Interviewer: What is the most distinctive residue at this site?

Designer: A leucine surrounded by acidic residues, at the start of a helix. The target is a HEAT repeat domain-containing protein from Dictyoglomus, possibly just one domain of it, and the binder is a nanobody. All structures and outcomes here are computed predictions, with no experiment to confirm them.

Interviewer: The target sequence is MRNELVEVFVKYGKSIIPILIERLKEEDLEIKSSTIIALGRIGDKSVVPHIVEVLNNHEELAVVCAGALAKIGDKSALCQTSYNIRIKFYRTSFYARKDKKAS

The starting nanobody is QVQLQESGGGLVQPGGSLRLSCTASESNANLLLMGWYRQISGKERELVARINLRTDRIDYSDSVKGRFTITRDNTKNTVYLQMNSLKRGDTAVYYCNAYRLEDGRMRGIWGQGTQVTVSS

A model of the two together, with the target as the first chain:
Amino acid sequence: MRNELVEVFVKYGKSIIPILIERLKEEDLEIKSSTIIALGRIGDKSVVPHIVEVLNNHEELAVVCAGALAKIGDKSALCQTSYNIRIKFYRTSFYARKDKKAS
Amino acid sequence: QVQLQESGGGLVQPGGSLRLSCTASESNANLLLMGWYRQISGKERELVARINLRTDRIDYSDSVKGRFTITRDNTKNTVYLQMNSLKRGDTAVYYCNAYRLEDGRMRGIWGQGTQVTVSS
């Protein structure tokens, strides 16, 4: 398994959170994804609103966001997230039906 | 290893048109998204257009809506960006990009970039 910048971020812990929140603004979905994973592993509940914002605006990242929220363990956010994911779940991760020749 | 082959850039006058193309080297690379980002000199890379290969949902940046159109050709693993009504502010390096989900992470694949210059 490749070590990522994620491992470095997690090692700094809560102190890196302001930088990671700015990193969530990056348009590159890989950068958003790795940032969300790091925030989830750091586990500070103060980041929950930022992850929920990504979840609401980027359906492709819904599974990544849900995983991070689960790691943080905010019971209120977990309940709301599970409900929102079940209601707002789109075709990207679970209902994907695609032309076999698409790729 | 998936590679993206880009073509179609160049020099054009304001109001002109260009068509970019991007072909993925493997037909079953589990790509979720394909599209273009651009980097205007001195600025951060920004989304231009992206298509979800599973749902056909398309996202455009506000700056290009109504002028640019992304389409796909599944038989060639290719996406196209038709750029109409080009403005000087569209001058940038345009990068074809694709994403796939790998081990629970979104992974990006990038072309080498194609210069588009709008100048009179």

Numbering runs sequentially along each chain, without an antibody scheme. Where does that leucine sit?

Designer: It is target Leu29, flanked by Glu27, Asp28 and Glu30, with Glu59 and Glu60 on a nearby loop.

Interviewer: In the binder's CDR2, Arg50 rests on target Leu29, while Leu53 has no stable contact. True or false: R50T+L53K changes predicted binding very little.

Designer: False; it deteriorates sharply, and the model cannot place the binder reliably. Threonine may be too short to cover Leu29, but either substitution could be responsible.

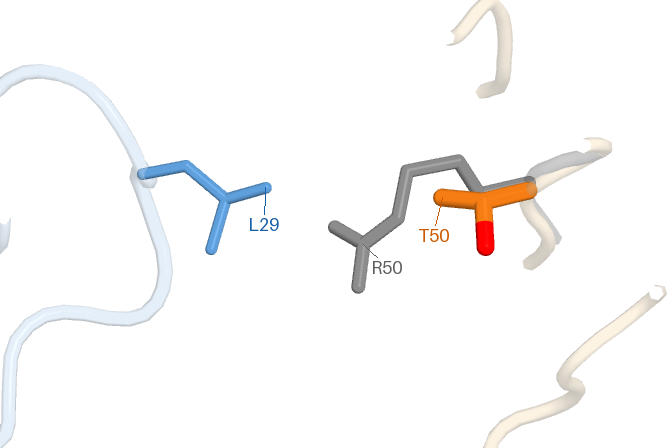
R50T near target Leu29, with the old side chain in gray, the new one in orange and target residues in blue. Dashes in these pictures mark polar contacts in a single prediction; the text goes by what most predictions agree on, which may be fewer bonds.

Interviewer: Binder Gly108, in CDR3, hydrogen-bonds through its backbone to target Glu30. Does G108A sacrifice predicted binding strength?

Designer: Yes, a great deal, and no dependable pose emerges. A backbone this close to the target may leave little room for even a methyl group.

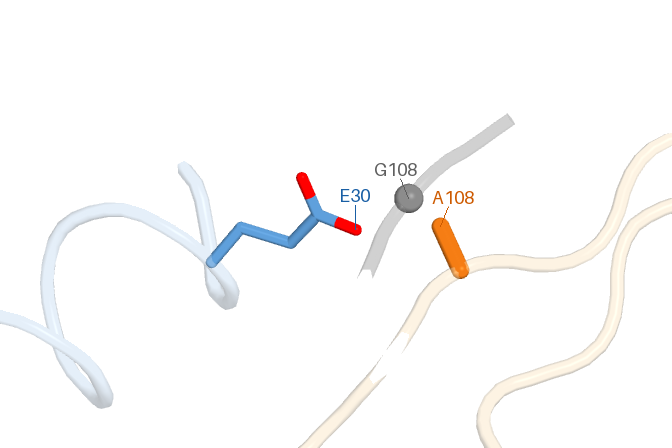
G108A beside target Glu30.

Interviewer: Binder Tyr99, also in CDR3, lies against target Leu29 and hydrogen-bonds to its backbone and to Asp28. Consider Y99M. Does it raise, lower or preserve predicted binding?

Designer: It lowers it greatly, leaving the placement uncertain. Methionine is hydrophobic, but lacks the ring and hydroxyl that probably suit this partly polar spot.

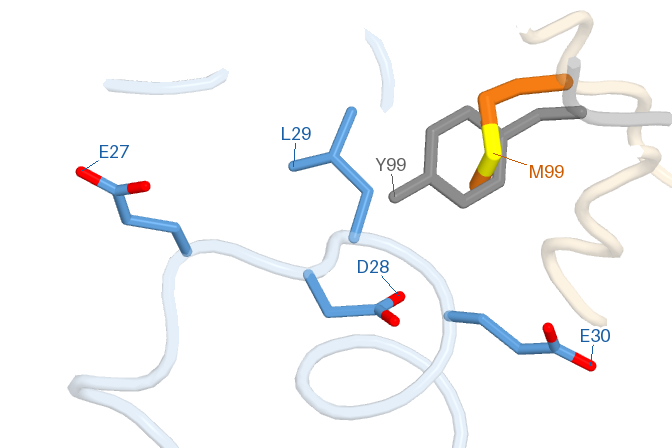
Y99M with target Glu27, Asp28, Leu29 and Glu30.

Interviewer: Binder Ser27, in CDR1, has no lasting contact, and Arg54, in CDR2, grazes target Thr92. Is the S27I+R54L variant predicted to bind more strongly or weakly than the running best?

Designer: Far more weakly, without a convincing pose. Such sparse contacts don't explain it, and the two effects can't be separated.

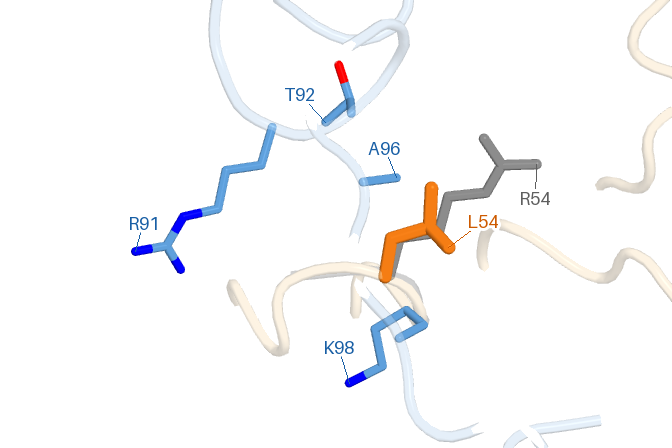
R54L with target Arg91, Thr92, Ala96 and Lys98.

Interviewer: True or false: S27Q, at that same non-contacting binder serine, changes predicted binding very little.

Designer: True. Glutamine finds no steady partner either, although binder Arg107 now touches target Arg2. The starting design remains the running best.

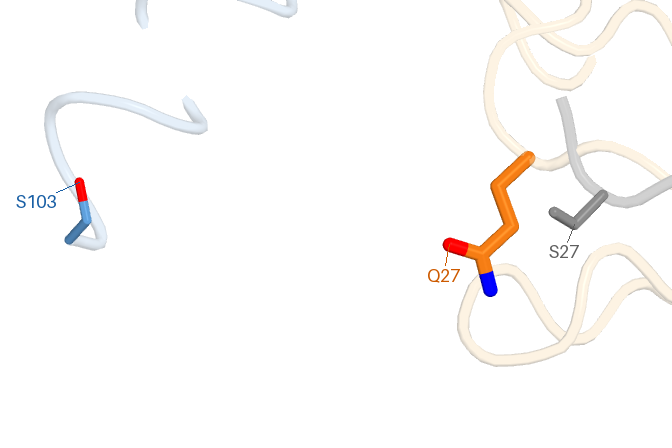
S27Q with target Ser103.

Interviewer: Does R54G, removing the binder side chain that brushes target Thr92, sacrifice predicted strength?

Designer: Yes, and the pose becomes unreliable. Arginine's charge may help near an acidic site, or glycine may loosen CDR2; the faint contact alone doesn't account for it.

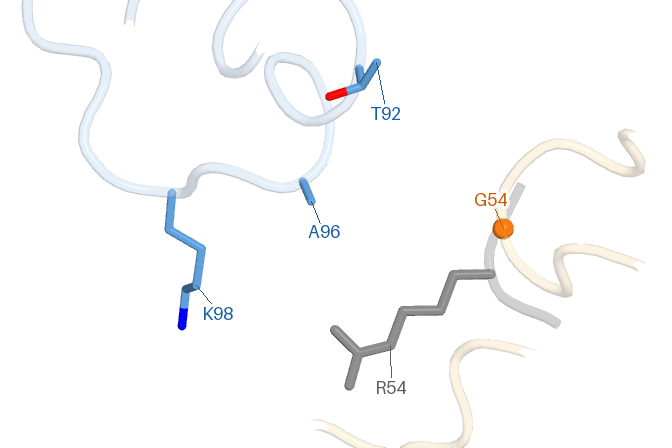
R54G with target Thr92, Ala96 and Lys98.

Interviewer: Binder Arg107, in CDR3, forms a salt bridge with target Glu30. Consider R107Y. Does predicted binding rise, fall or hold?

Designer: It rises, and this becomes the running best. The salt bridge goes, tyrosine settles against target Arg2, and the pose shifts. A neutral ring plausibly suits that arginine better than another positive charge, though the shift itself may contribute.

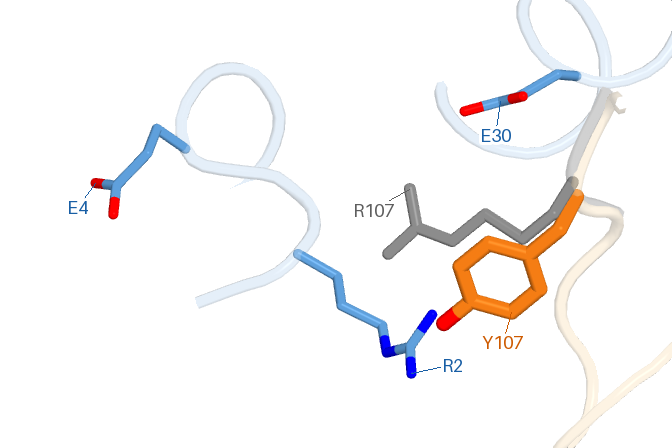
R107Y with target Arg2, Glu4 and Glu30.

Interviewer: In this pose, neither Thr55 nor Asp59 of the binder's CDR2 keeps a contact. Is T55H+D59R a stronger or weaker binder in the model?

Designer: Stronger, so both carry forward. Binder Arg59 hydrogen-bonds to the backbone of target Asn57, while His55 has no consistent partner. Trading negative charge for positive may suit the acidic surface, but neither substitution can take sole credit.

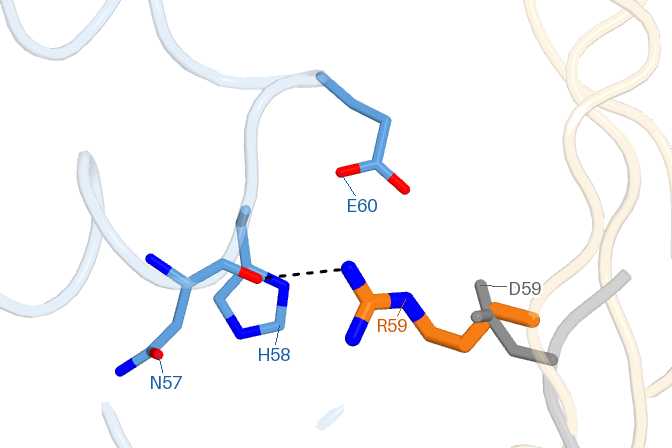
D59R with target Asn57, His58 and Glu60.

Interviewer: Binder Gly108 still has its backbone bond to target Glu30. True or false: on this running best, G108A changes predicted binding very little.

Designer: False; it deteriorates. This time alanine keeps the bond and presses against Glu30, but binder Leu101 loses target Val63. The methyl group may nudge CDR3 out of place.

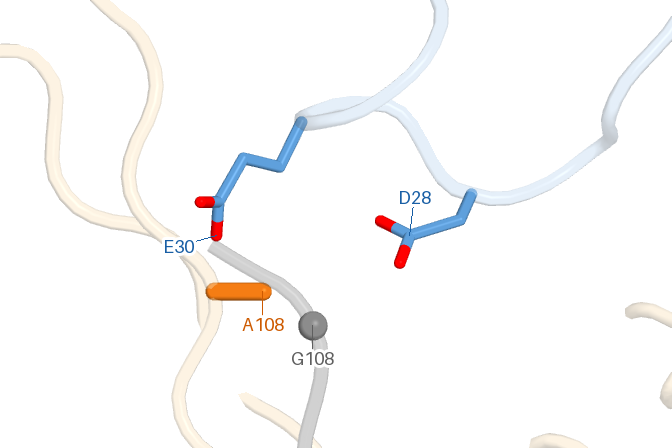
G108A with target Asp28 and Glu30.

Interviewer: Binder Arg105, in CDR3, leans on target Ile37, close to the like charge of Arg41. Does R105M sacrifice predicted strength?

Designer: Yes. Methionine keeps the Ile37 contact and removes the charge, and binder Tyr107 regains a contact with target Arg2 that had lapsed. Those changes don't explain the decline.

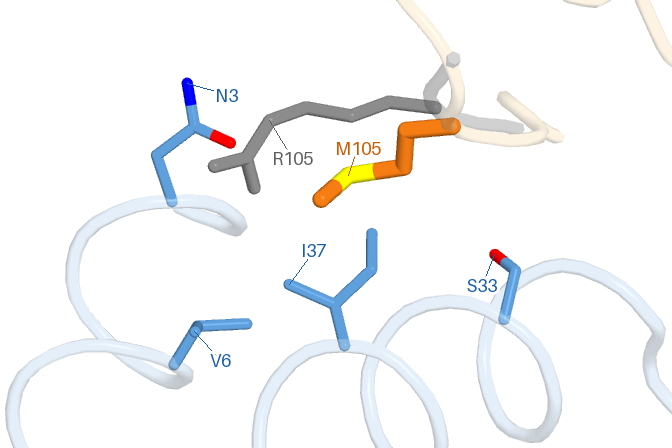
R105M with target Asn3, Val6, Ser33 and Ile37.

Interviewer: Binder Arg50 now covers target Leu29 and pairs with Glu60, while binder Arg59 bonds to the target's Asn57 backbone. What does R50L+R59S do to predicted binding?

Designer: It lowers it greatly, and the binder finds no clear placement. Losing two positive charges beside acidic loops is a likely cause. Both variants that replace Arg50 fare badly, though each carries another substitution.

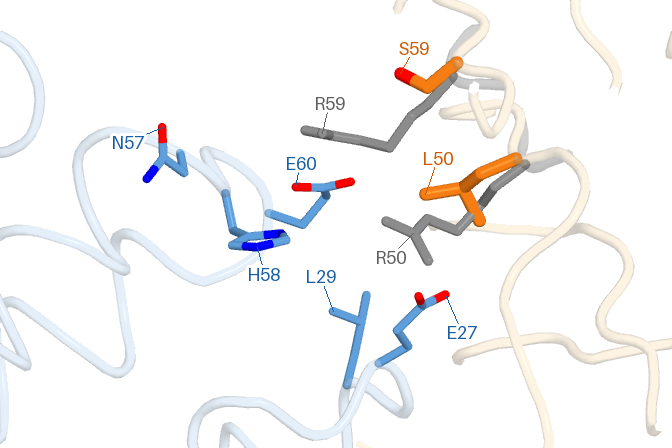
R50L+R59S with target Glu27, Leu29, Asn57, His58 and Glu60.

Interviewer: Binder Tyr99 retains its bonds to target Asp28 and the Leu29 backbone, and touches Leu29 and Glu30. Is Y99F predicted to be stronger or weaker than the running best?

Designer: Much weaker, with no trustworthy pose. Phenylalanine lacks only the hydroxyl, and methionine lacks it too, so its hydrogen bonding appears central.

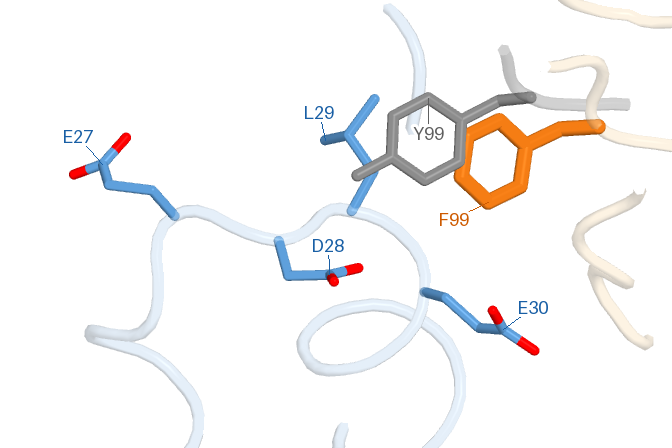
Y99F with target Glu27, Asp28, Leu29 and Glu30.

Interviewer: Binder Leu32, in CDR1, only skims target Glu60. True or false: L32F changes predicted binding very little.

Designer: True, so it isn't kept. The ring skims Glu60 too, apparently adding nothing useful. In CDR3, Met106 gains target Leu61 but loses its backbone bond to Ser33, while Leu101 and Arg105 lose target Val63 and Ile37.

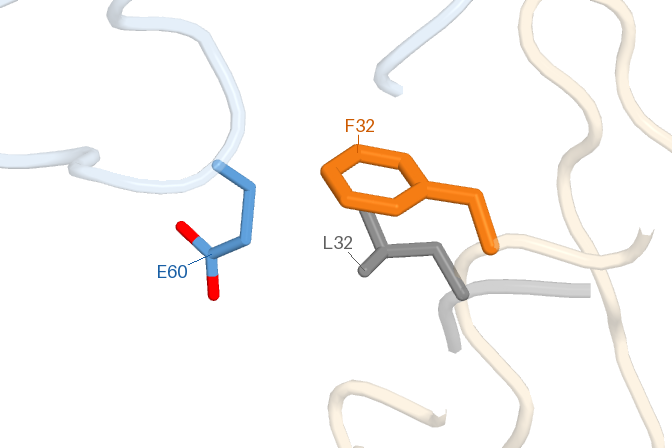
L32F near target Glu60.

Interviewer: Binder Arg105 still sits on target Ile37, near Arg41. Does R105H sacrifice predicted strength?

Designer: No, strength is preserved, and arginine stays. Histidine keeps Ile37, and binder Met106 picks up target Leu61. With methionine faring worse, polarity may matter here more than a full charge.

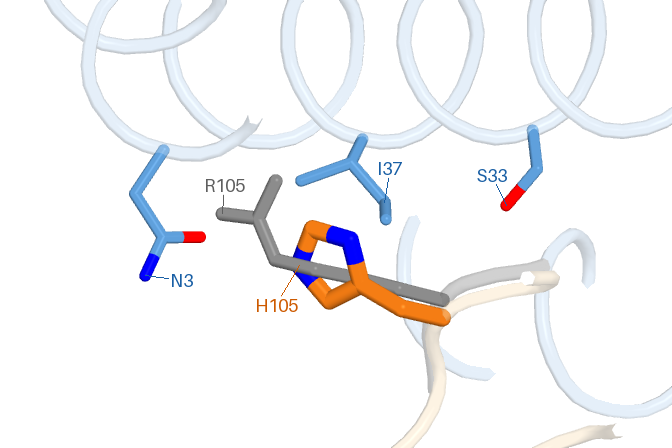
R105H with target Asn3, Ser33 and Ile37.

Interviewer: Binder Leu101, in CDR3, meets target Val63. Consider L101I. Does it raise, lower or preserve predicted binding?

Designer: It preserves it, and isn't adopted. Isoleucine loses Val63, suggesting that contact is dispensable. Binder Arg105 trades target Ile37 for a hydrogen bond to the Asn3 backbone, and binder Met106 trades its bond to target Ser33 for contact with Leu61, which may compensate.

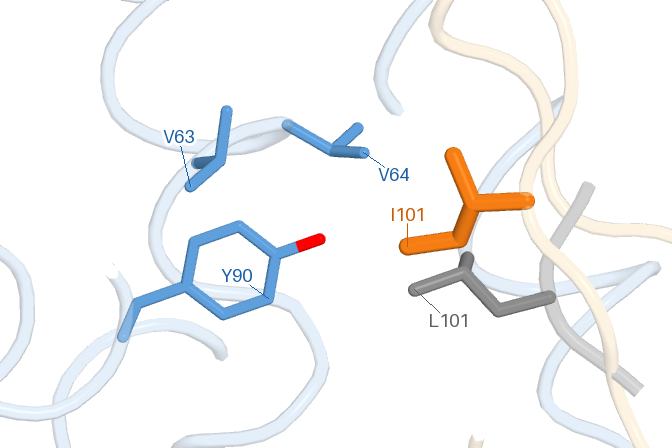
L101I with target Val63, Val64 and Tyr90.

Interviewer: At binder Gly108, whose backbone bonds to target Glu30, is G108L predicted to be stronger or weaker?

Designer: Far weaker, and the model settles on no pose. Together with the alanine results, this suggests that side chains crowd the approach to Glu30.

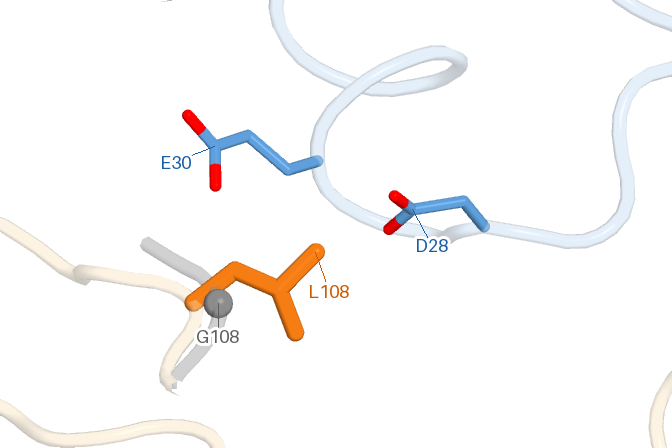
G108L with target Asp28 and Glu30.

Interviewer: Binder Leu33, in CDR1, rests against target Glu60. True or false: L33A changes predicted binding very little.

Designer: False; it improves, giving a new running best. Alanine hardly reaches Glu60. Binder Arg50 leaves Glu60 for target Glu27, making a salt bridge and a backbone hydrogen bond. In the framework, Leu47 swaps its backbone bond to Glu27 for packing, and Glu44 is no longer near the like charge of target Glu26. Removing bulk probably lets the binder seat more comfortably.

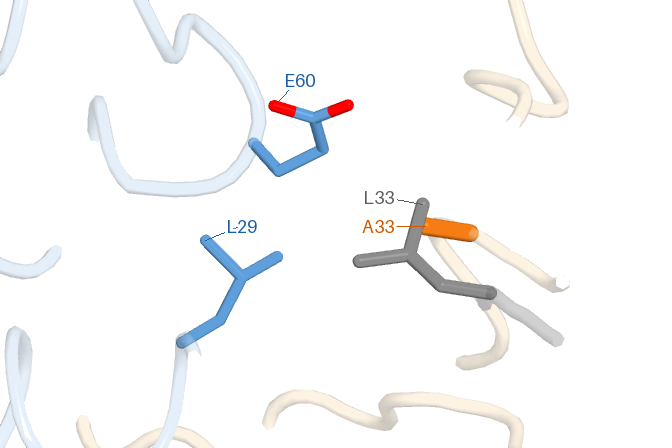
L33A with target Leu29 and Glu60.

Interviewer: Binder Arg59 now forms a salt bridge with target Glu27 and lies along His58. Does reverting it with R59D sacrifice predicted strength?

Designer: No, it stays about level, and arginine is retained. Aspartate just brushes His58, while binder Met106 gains packing against target Ser33. The salt bridge seems expendable in this setting, perhaps because binder Arg50 already engages Glu27.

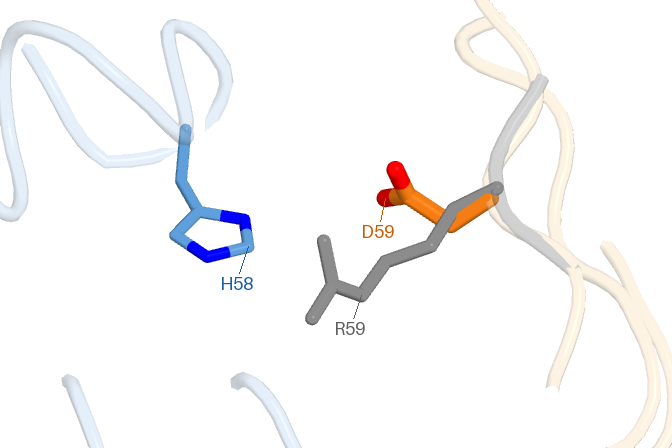
R59D beside target His58.

Interviewer: Binder Leu32 now sits against target Glu60. Consider L32R. Does it raise, lower or preserve predicted binding?

Designer: It raises it, and is carried forward. Arginine also lies against Glu60, while binder Met106 loses contact with target Glu30. No salt bridge appears at position 32, but a positive charge plausibly suits this acidic loop better than leucine or phenylalanine.

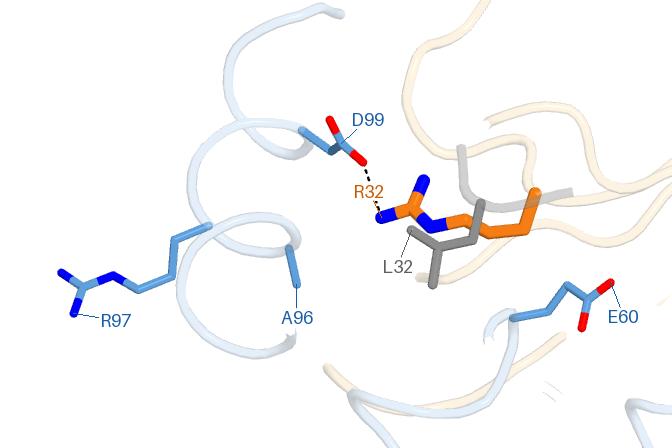
L32R with target Glu60, Ala96, Arg97 and Asp99.

Interviewer: Which design comes out best overall?

Designer: The one carrying L32R+L33A+T55H+D59R+R107Y. It is predicted to bind far better than the start, with a confidently modelled interface. Its sequence is QVQLQESGGGLVQPGGSLRLSCTASESNANLRAMGWYRQISGKERELVARINLRHDRIRYSDSVKGRFTITRDNTKNTVYLQMNSLKRGDTAVYYCNAYRLEDGRMYGIWGQGTQVTVSS

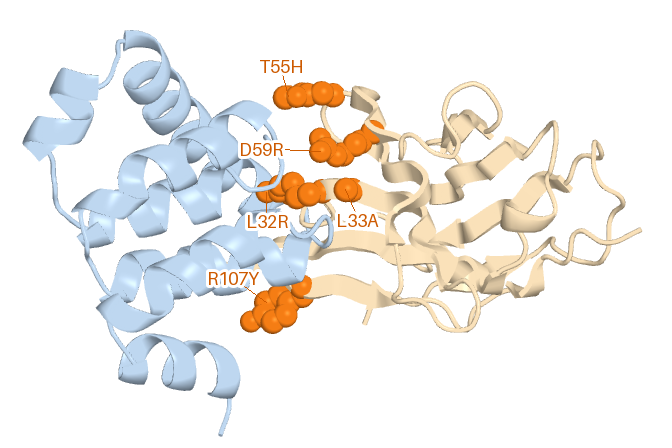
The final complex, with the target in pale blue, the binder in pale orange and side chains that differ from the start as orange spheres.

Interviewer: What does this target want from a binder?

Designer: The predictions favor covering target Leu29 while satisfying the acids around it. Binder Tyr99 does both, with its ring and a hydroxyl that can bond to Asp28 and the Leu29 backbone. Gly108 offers its backbone to target Glu30. Binder Arg50 spans target Leu29 and Glu27, supported by framework Tyr37 and Leu47. Binder Met106 lies across target Leu29, Glu60 and Leu61, though no variant tests it.

Along the target's Glu59 and Glu60 loop, they favor positive or polar partners: binder Arg32, Asn52, His55 and Arg54, which ends up in a salt bridge with Glu59. Small alanine is preferred to leucine at binder position 33, tyrosine to arginine at 107, and arginine or histidine to methionine at 105. Binder positions 59 and 101 tolerate some change.

The things to avoid, on these predictions, are adding a side chain at binder position 108, losing the hydroxyl at 99, and stripping out Arg54 or, less certainly, Arg50.